# Minibinder variants against Porphyromonas RimM

The target is ribosome maturation factor RimM from Porphyromonas.

Target sequence: MPNPFPTIDPKHLIAYGKVRRTHGNQGEVILALVSPAFEVLEPQFLFLLIDEIPVPYRLASIRGGGEQFIIGFEGIDTLTDAETLVGLEAQIHQDELPEEHSNISLTFRNYQLQHVGGELIGRIVDIDSSTTNILILIERPNHSEVTIPLVEQWIASIDDHHRIITMDFPLELLDL

Starting binder sequence: SIEEMVEELEELWEELLRLKEEKGFGSEEYSRTERKFMKKMKELDENIDDPKEFHERMYNIFRQ

Predicted starting complex, target first:
């Protein structure tokens, strides 16, 4: 069972990628990004989940492109060091994201989406952040799926305790 | 000193735990305290000569 109560607000630590394998013998790793949208970021820190604890590692280098990056971390200088990181999830703190992405950095997976008018829209089953236009995939109560943009200005409230997000968005998007 | 920075981080961590339990993640007070914690964490990193010590100290703080 995962650690249920991290102290850092989970909406402020965003899934960034996963360490796939080592690269070379100088401590570098290959990290697969969860979204191509993060390709342009040059984070100062990544939080590597060790026993579900997000431990901060300062980046020493980052290079590559597409969906895979070669990353060096301070203190990770040998193949043996790098091997300890393989398989770890990497997260990024929202303060490292551009301002327009700060609220997008929150993951609402499994949240219920409610309209400000009171209508229950459905459950968020996925968040597509592959572009700068973040999309929310929603499973409707009738089990159909619909996609709407995640637009920060549309977010009216977030209730993390009950996992409910309330948005003021054009309801006609549900018919596309 | 390093030990003073670690003590400050531990105090901020304890405050974050209290604020989480009392007010939840959504409060302004929680957010301000988290930002102080993150800033102090970055200062600790800059002042520790051995990155492996930084990792160990942060792991121990978060584990609490």
């Amino acid at each position: 069972m995962p650690n249920p109560f991290p102290t850092i607000d989970p909406k402020h630590l965003i899934a960034y990628g996963k360490v796939r394998r080592t690269h070379g013998n100088q401590g570098e790793v290959i990290l697969a990004l969860v979204s191509p949208a993060f390709e342009v970021l040059e984070p100062q820190f990544l939080f590597l989940l060790i026993d579900e604890i997000p431990v901060p590692y300062r980046l020493a280098s980052i290079r590559g492109g597409g969906e895979q990056f070669i990353i060096g971390f301070e203190g990770i200088d040998t193949l043996t060091d790098a091997e300890t990181l393989v398989g770890l999830e990497a997260q990024i703190h929202q303060d490292e994201l551009p301002e327009e992405h700060s609220n997008i950095s929150l993951t609402f997976r499994n949240y219920q989406l409610q309209h400000v008018g009171g209508e229950l829209i459905g459950r968020i089953v996925d968040i597509d952040s592959s572009t700068t236009n973040i999309l929310i995939l929603i499973e409707r109560p009738n089990h159909s799926e619909v996609t709407i943009p995640l637009v920060e200005q549309w977010i009216a409230s977030i209730d993390d305790h009950h996992r409910i997000i309330t948005m003021d968005f054009p309801l006609e998007l549900l018919d596309l | 000193s390093i030990e003073e920075m670690v003590e400050e981080l531990e105090e901020l961590w304890e405050e974050l735990l209290r604020l989480k339990e009392e007010k939840g993640f959504g409060s302004e007070e929680y957010s301000r305290t988290e930002r102080k914690f993150m800033k102090k964490m970055k200062e600790l990193d800059e002042n520790i000569d051995d990155p492996k010590e930084f990792h160990e100290r942060m792991y121990n703080i978060f584990r609490q």

Every structure and effect reported here rests on a computed prediction of the interface, not on measurement.

## Round 1: p.Met38Tyr and p.Asp45Gln

With p.Met38Tyr and p.Asp45Gln in binder helix 2, computed binding goes down sharply, so the starting design remains the template. There, Met38 lies against target Phe47 and His93, while Asp45 touches target Phe45 and forms a salt bridge with Arg58. The variant cannot be placed reliably. A bulky ring may crowd the methionine's site, and a neutral amide cannot form the salt bridge, but the two effects are not separated.

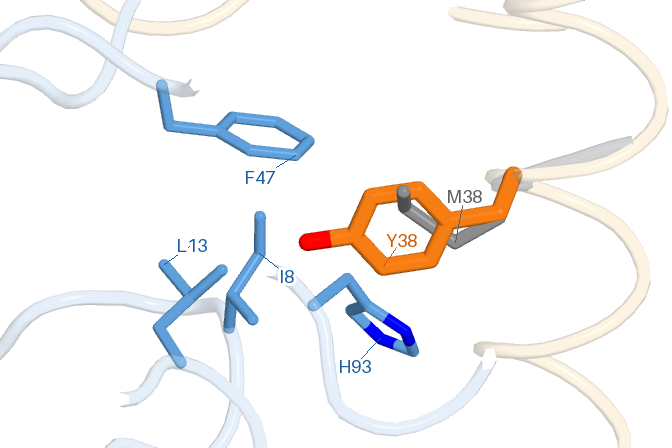
p.Met38Tyr overlaid on the template's pose, with the old side chain gray, the new one orange, and target Ile8, Leu13, Phe47 and His93 blue. Only one of the repeated predictions is pictured each time, with dashes for its possible hydrogen bonds; the text goes by what most predictions agree on, which may be fewer bonds.

## Round 2: p.His55Val

The helix 3 substitution p.His55Val comes out behind in the prediction. His55 rests against target Tyr57, whereas the variant's placement is uncertain. Valine may be too short to reach that ring, and its branched side chain is less suited to a helix.

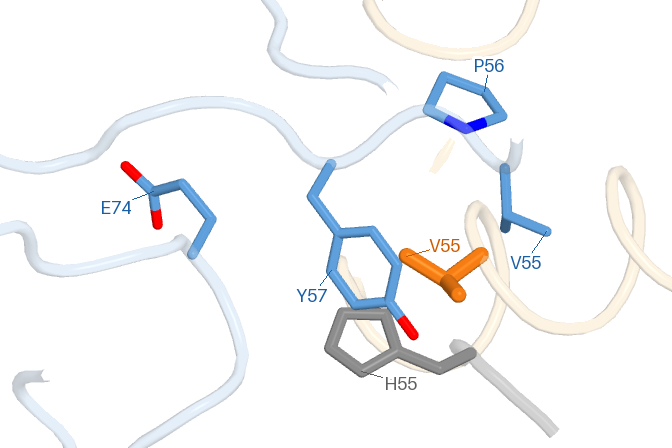
p.His55Val beside target Val55, Pro56, Tyr57 and Glu74.

## Round 3: p.Glu34Lys

After p.Glu34Lys in helix 2, computed binding falls steeply. Glu34 hydrogen-bonds to target His12 and His93, and no dependable pose emerges with lysine. Reversing the charge and removing the side chain's hydrogen-bond acceptors probably suits this histidine pair poorly.

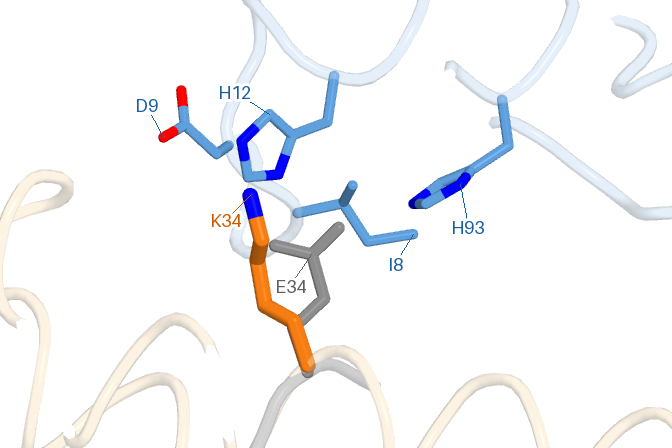
p.Glu34Lys overlaid on the template's pose, near target Ile8, Asp9, His12 and His93.

## Round 4: p.Tyr30His

The variant with p.Tyr30His in helix 2 comes out ahead in the prediction and becomes the template. Tyr30 has no consistent partner, but His30 hydrogen-bonds to the backbone of target Thr7. Binder Glu34 also gains a bond to the backbone of target Asp9. The smaller ring may let the target's N-terminal loop settle against the helix.

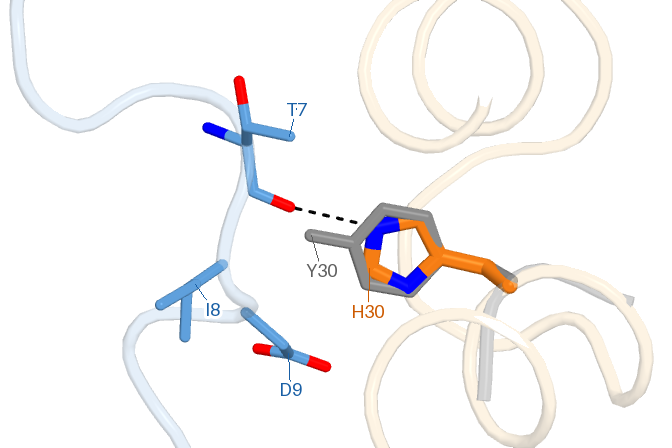
p.Tyr30His alongside target Thr7, Ile8 and Asp9.

## Round 5: p.Ser31Asn

Computed binding goes up with p.Ser31Asn, which joins the template. On helix 2, Ser31 only grazes target His12, and Asn31 brushes both Asp9 and His12. The longer amide may complement this polar edge, though such faint contacts do not fully explain the gain.

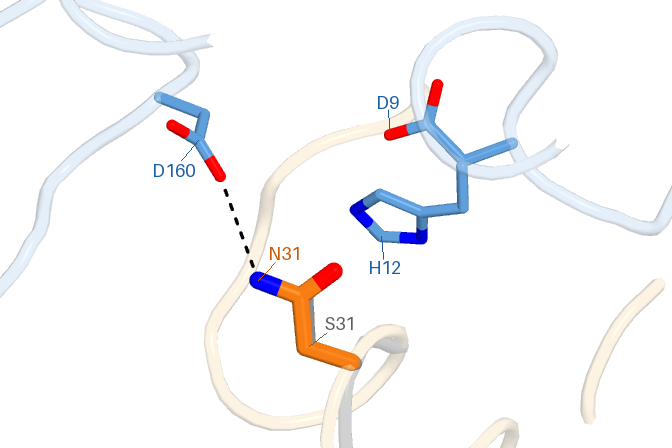
p.Ser31Asn near target Asp9, His12 and Asp160, with the old binder overlaid on the new pose.

## Round 6: p.Glu34His

The prediction puts p.Glu34His behind the template. His34 still touches target His12 and bonds to His93, but loses the hydrogen bonds to His12 and the Asp9 backbone, along with the Ile8 contact. The binder shifts, separating its Phe25 from target Thr7 and Ile8 and breaking its His30 bond to Thr7. Glutamate therefore seems to help position neighbouring contacts too.

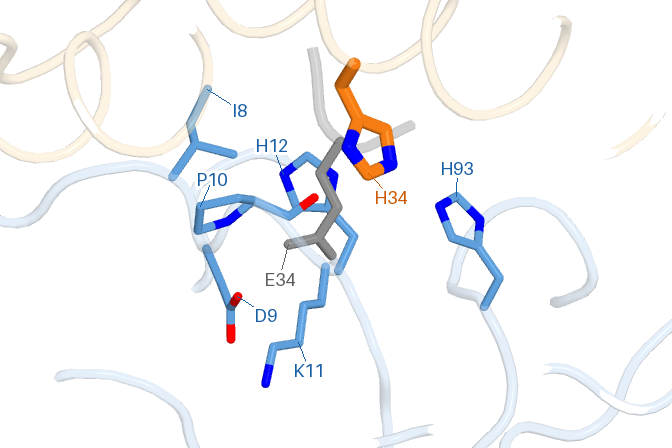
p.Glu34His among target Ile8, Asp9, His12 and His93.

## Round 7: p.Lys20Ile and p.Lys42Glu

Together, p.Lys20Ile and p.Lys42Glu send computed binding down. In helix 1, Lys20 hydrogen-bonds to the backbone of target Pro6, while the nonpolar Ile20 simply leans on Thr7. Binder Trp13 and Phe25 both lose target Ile8. Position 42 in helix 2 keeps touching target Phe45, although its new negative charge may be unwelcome on this acidic target. Either substitution could be responsible.

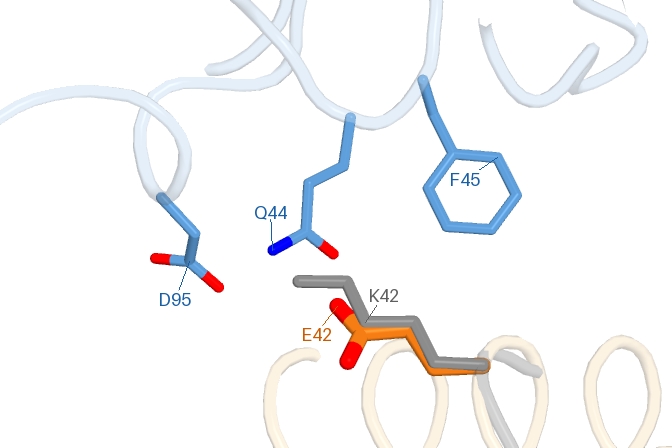
p.Lys42Glu with target Gln44, Phe45 and Asp95.

## Round 8: p.Lys23His and p.Met41Pro

The pair p.Lys23His and p.Met41Pro comes out far behind in the prediction. Position 23 in helix 1 has no lasting target contact in either form. Met41 fits against target Phe45, Phe47 and Pro56, but Pro41 scarcely reaches Pro56, and binder Trp13 loses target Ile8. Proline is the likelier cause, since it gives up hydrophobic packing and can distort helix 2, though it is not tested alone.

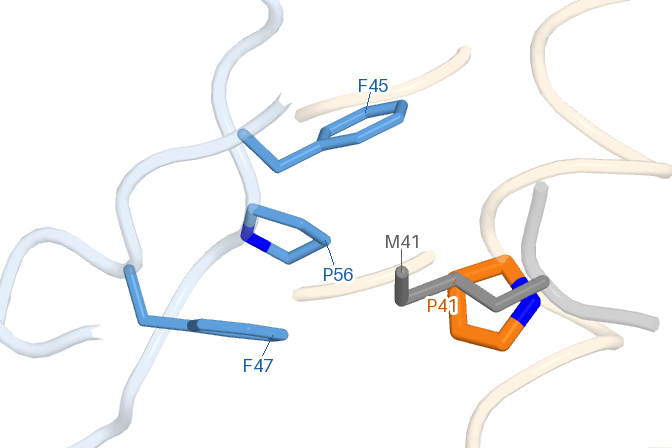
p.Met41Pro facing target Phe45, Phe47 and Pro56.

## Round 9: p.Glu28Lys and p.Phe62Met

With p.Glu28Lys and p.Phe62Met, computed binding goes up sharply, and both enter the template. Neither residue at position 28 in helix 2 contacts the target consistently. In helix 3, Phe62 touches target Phe5, Ile53, Pro54 and Pro56, while Met62 retains only Pro54, so the contacts do not explain the gain. Lysine may improve long-range attraction to the acidic target, or flexible methionine may fit more easily, but neither can be credited separately.

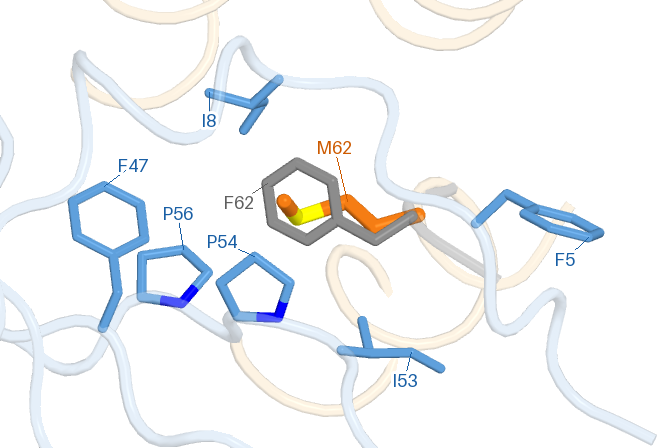
p.Phe62Met amid target Phe5, Ile53, Pro54 and Pro56.

## Round 10: p.Met41Ile

The substitution p.Met41Ile leaves computed binding about level, and the template keeps methionine. Ile41 holds on to target Phe47 and Pro56 while giving up Phe45. A shorter hydrophobic side chain apparently covers enough of this patch.

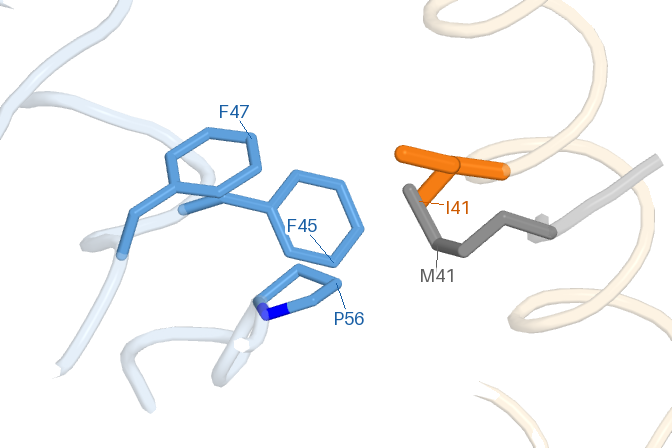
p.Met41Ile next to target Phe45, Phe47 and Pro56.

## Round 11: p.Trp13Tyr

In helix 1, p.Trp13Tyr roughly ties with the template in the prediction and is not kept. Trp13 touches target Thr7 and Ile8, whereas the smaller Tyr13 reaches only Thr7. Binder Leu17 loses Thr7, but binder Phe37 picks up Ile8, which may compensate.

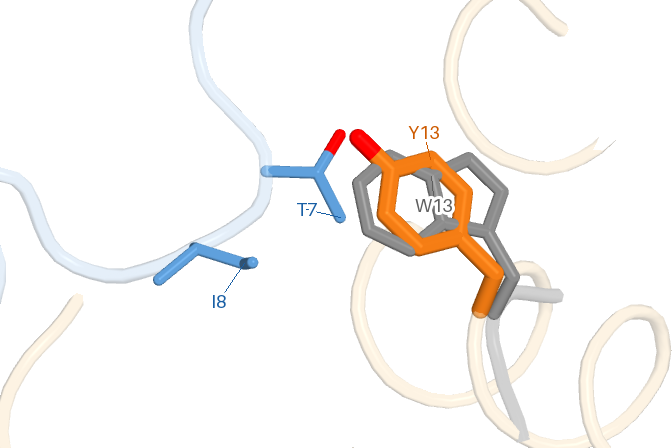
p.Trp13Tyr beside target Thr7 and Ile8.

## Round 12: p.His55Arg and p.Arg63Lys

Computed binding holds about steady with p.His55Arg and p.Arg63Lys in helix 3, so the template stands. Arg55 keeps the contact with target Tyr57, adds Val55 and Ile76, and hydrogen-bonds to the backbones of Glu74 and Gly75. Binder Lys52 meanwhile loses its own bond to Gly75. Where Arg63 skims target Pro2, Asn3 and Ile53, Lys63 rests on Ile53 and bonds to Asn3, backbone to backbone. The added contacts bring no net gain, perhaps because ordering long, charged side chains has a cost.

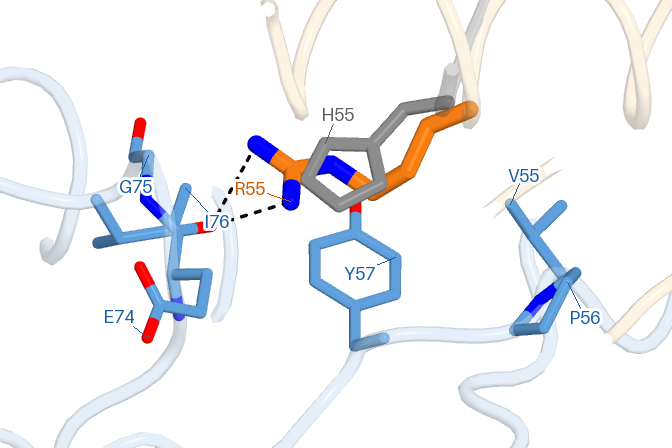
p.His55Arg with target Val55, Tyr57, Glu74, Gly75 and Ile76.

## Round 13: p.Leu16Lys

The helix 1 substitution p.Leu16Lys comes out behind in the prediction. Like leucine, Lys16 lies against target Thr7, and it adds a hydrogen bond to that backbone. Binder Met62 also gains contacts with target Asn3 and Ile8. However, binder Phe25, Glu34 and Met41 lose their packing against target Pro6, His12 and Phe47, respectively, which may outweigh the additions.

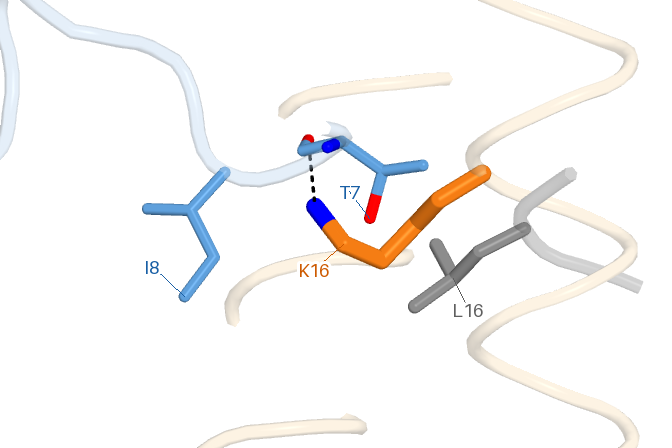
p.Leu16Lys near target Thr7 and Ile8.

## Round 14: p.Glu34Asp and p.Arg63Gln

Combining p.Glu34Asp with p.Arg63Gln drives computed binding far down. Asp34 bonds to target His93 and touches His12, but lacks glutamate's bonds to His12 and Asp9 and its contact with Ile8. Gln63 retains only a glancing contact with target Ile53. Binder Asn31 gains a bond to His12, while binder Phe25, Met38 and Met41 lose target Pro6, Ile8 and Phe47, respectively. This round alone cannot assign the loss to either substitution.

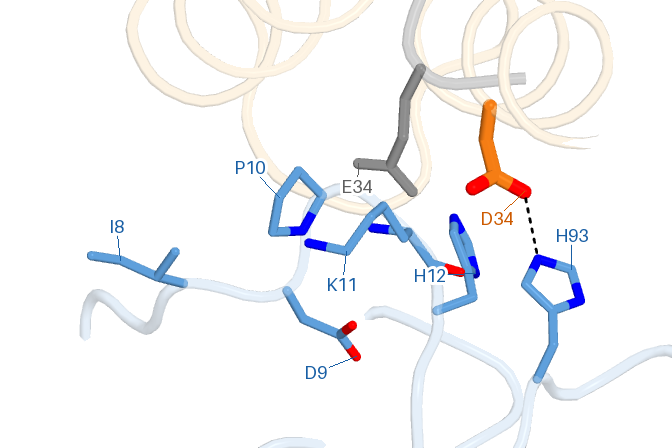
p.Glu34Asp among target Ile8, Asp9, Pro10, Lys11, His12 and His93.

## Round 15: p.Glu34Lys and p.Phe54Asp

The prediction places p.Glu34Lys with p.Phe54Asp far behind, and gives no trustworthy pose. In the template, Glu34 bonds to target Asp9, His12 and His93, and Phe54 in helix 3 covers target Phe45 and Pro56. Lys34 alone is very costly in round 3 and may suffice here. A carboxylate on the hydrophobic patch plausibly adds to the penalty.

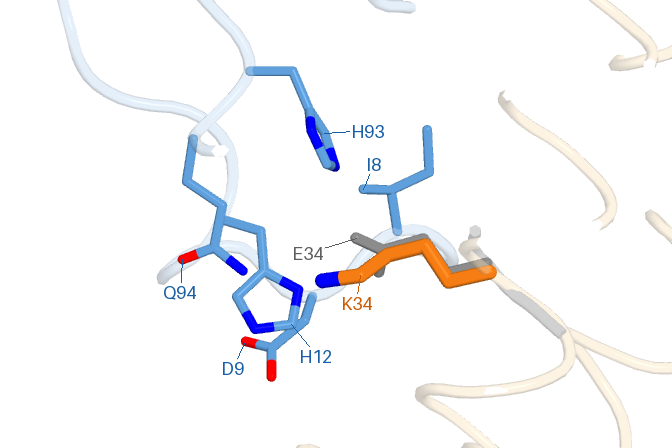
p.Glu34Lys overlaid on the template's pose, beside target Asp9, His12, His93 and Gln94.

## Round 16: p.Arg35Phe and p.Lys42Asn

With p.Arg35Phe and p.Lys42Asn in helix 2, computed binding is essentially unchanged, and neither is carried forward. Position 35 only brushes target Asp95 with either side chain. Asn42 preserves lysine's contact with target Phe45 and adds a hydrogen bond to Arg58. Both positions appear to allow some variation, unless opposing effects cancel.

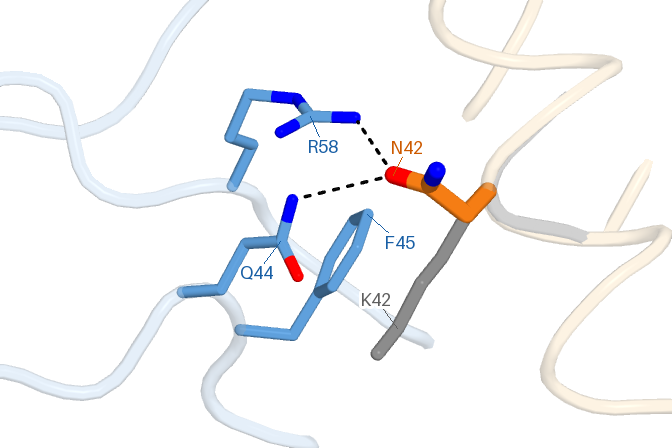
p.Lys42Asn near target Gln44, Phe45 and Arg58, with the old binder overlaid on the new pose.

## Round 17: p.Glu34Asp

On its own, p.Glu34Asp comes out about even in the prediction, and the template retains glutamate. Asp34 hydrogen-bonds to both target His12 and His93, though it no longer reaches Ile8 or Asp9. Binder Asn31 takes over the packing against His12, and binder Met38 loses Ile8. A shorter carboxylate thus appears sufficient, which points to p.Arg63Gln, or the combination, as the problem in round 14.

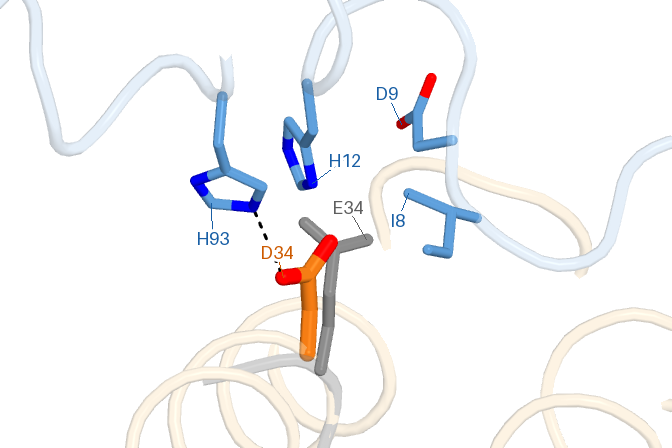
p.Glu34Asp facing target Ile8, Asp9, His12 and His93.

## Round 18: p.Glu34Ser

Computed binding goes down a long way with p.Glu34Ser. Ser34 still bonds to target His12 and His93, but loses Ile8 and Asp9, and the binder moves. Its His30 and Lys42 gain target His12 and Gln44, respectively, while its Trp13 loses target Thr7 and Ile8 and its Leu16 loses Thr7. Set beside aspartate, serine suggests that negative charge matters here beyond the hydrogen bonds themselves.

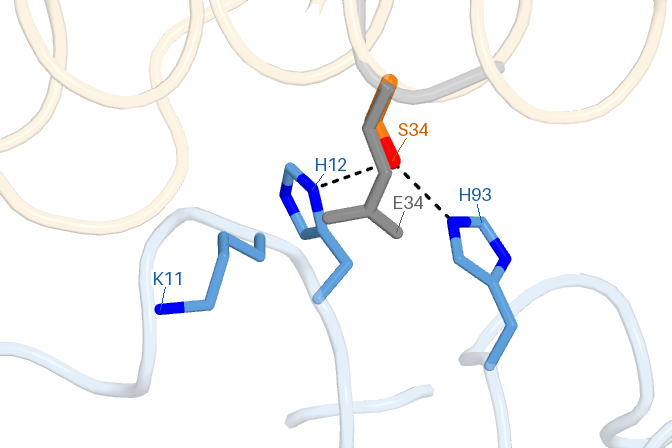
p.Glu34Ser near target Lys11, His12 and His93, with the old binder overlaid on the new pose.

## Final design and what the predictions favor

The best design is the round 9 template, carrying p.Glu28Lys, p.Tyr30His, p.Ser31Asn and p.Phe62Met. It comes out far ahead of the start in the prediction, with a confidently modelled interface.

Final binder sequence: SIEEMVEELEELWEELLRLKEEKGFGSKEHNRTERKFMKKMKELDENIDDPKEFHERMYNIMRQ

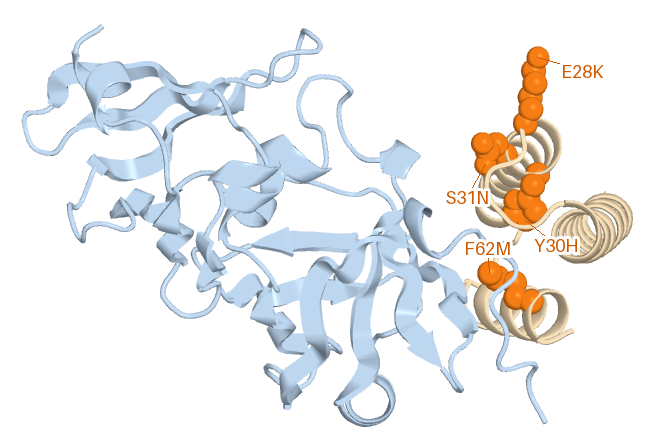
The whole final complex, with the target pale blue, the binder pale orange and side chains that differ from the start as orange spheres.

The predictions favor a carboxylate at binder position 34, either glutamate or aspartate, bonding to target His12 and His93. Nearby, they prefer histidine at 30, which bonds to the target's N-terminal loop, and asparagine at 31. Binder Trp13, Leu16, Leu17 and Phe25 give that loop a nonpolar surface, and binder Lys20 bonds to its backbone. Tyrosine serves about equally at 13.

Binder Met38, Met41, Phe54 and Met58 cover the hydrophobic patch of target Phe45, Phe47 and Pro56, with isoleucine tolerated at 41. Around it, binder Asp45 and Lys52 form salt bridges with target Arg58 and Asp81, and binder Tyr59 bonds to target Asp51, although none is tested alone. Position 55 appears to need a side chain that reaches target Tyr57, as histidine and arginine do. Binder Lys28 and Met62 are favored as a pair.

The predictions argue against lysine, histidine or serine at 34, valine at 55 and lysine at 16. Binder Tyr38, Pro41, Gln45, Asp54, Gln63, Ile20 and Glu42 are also suspect, but only on the evidence of paired substitutions.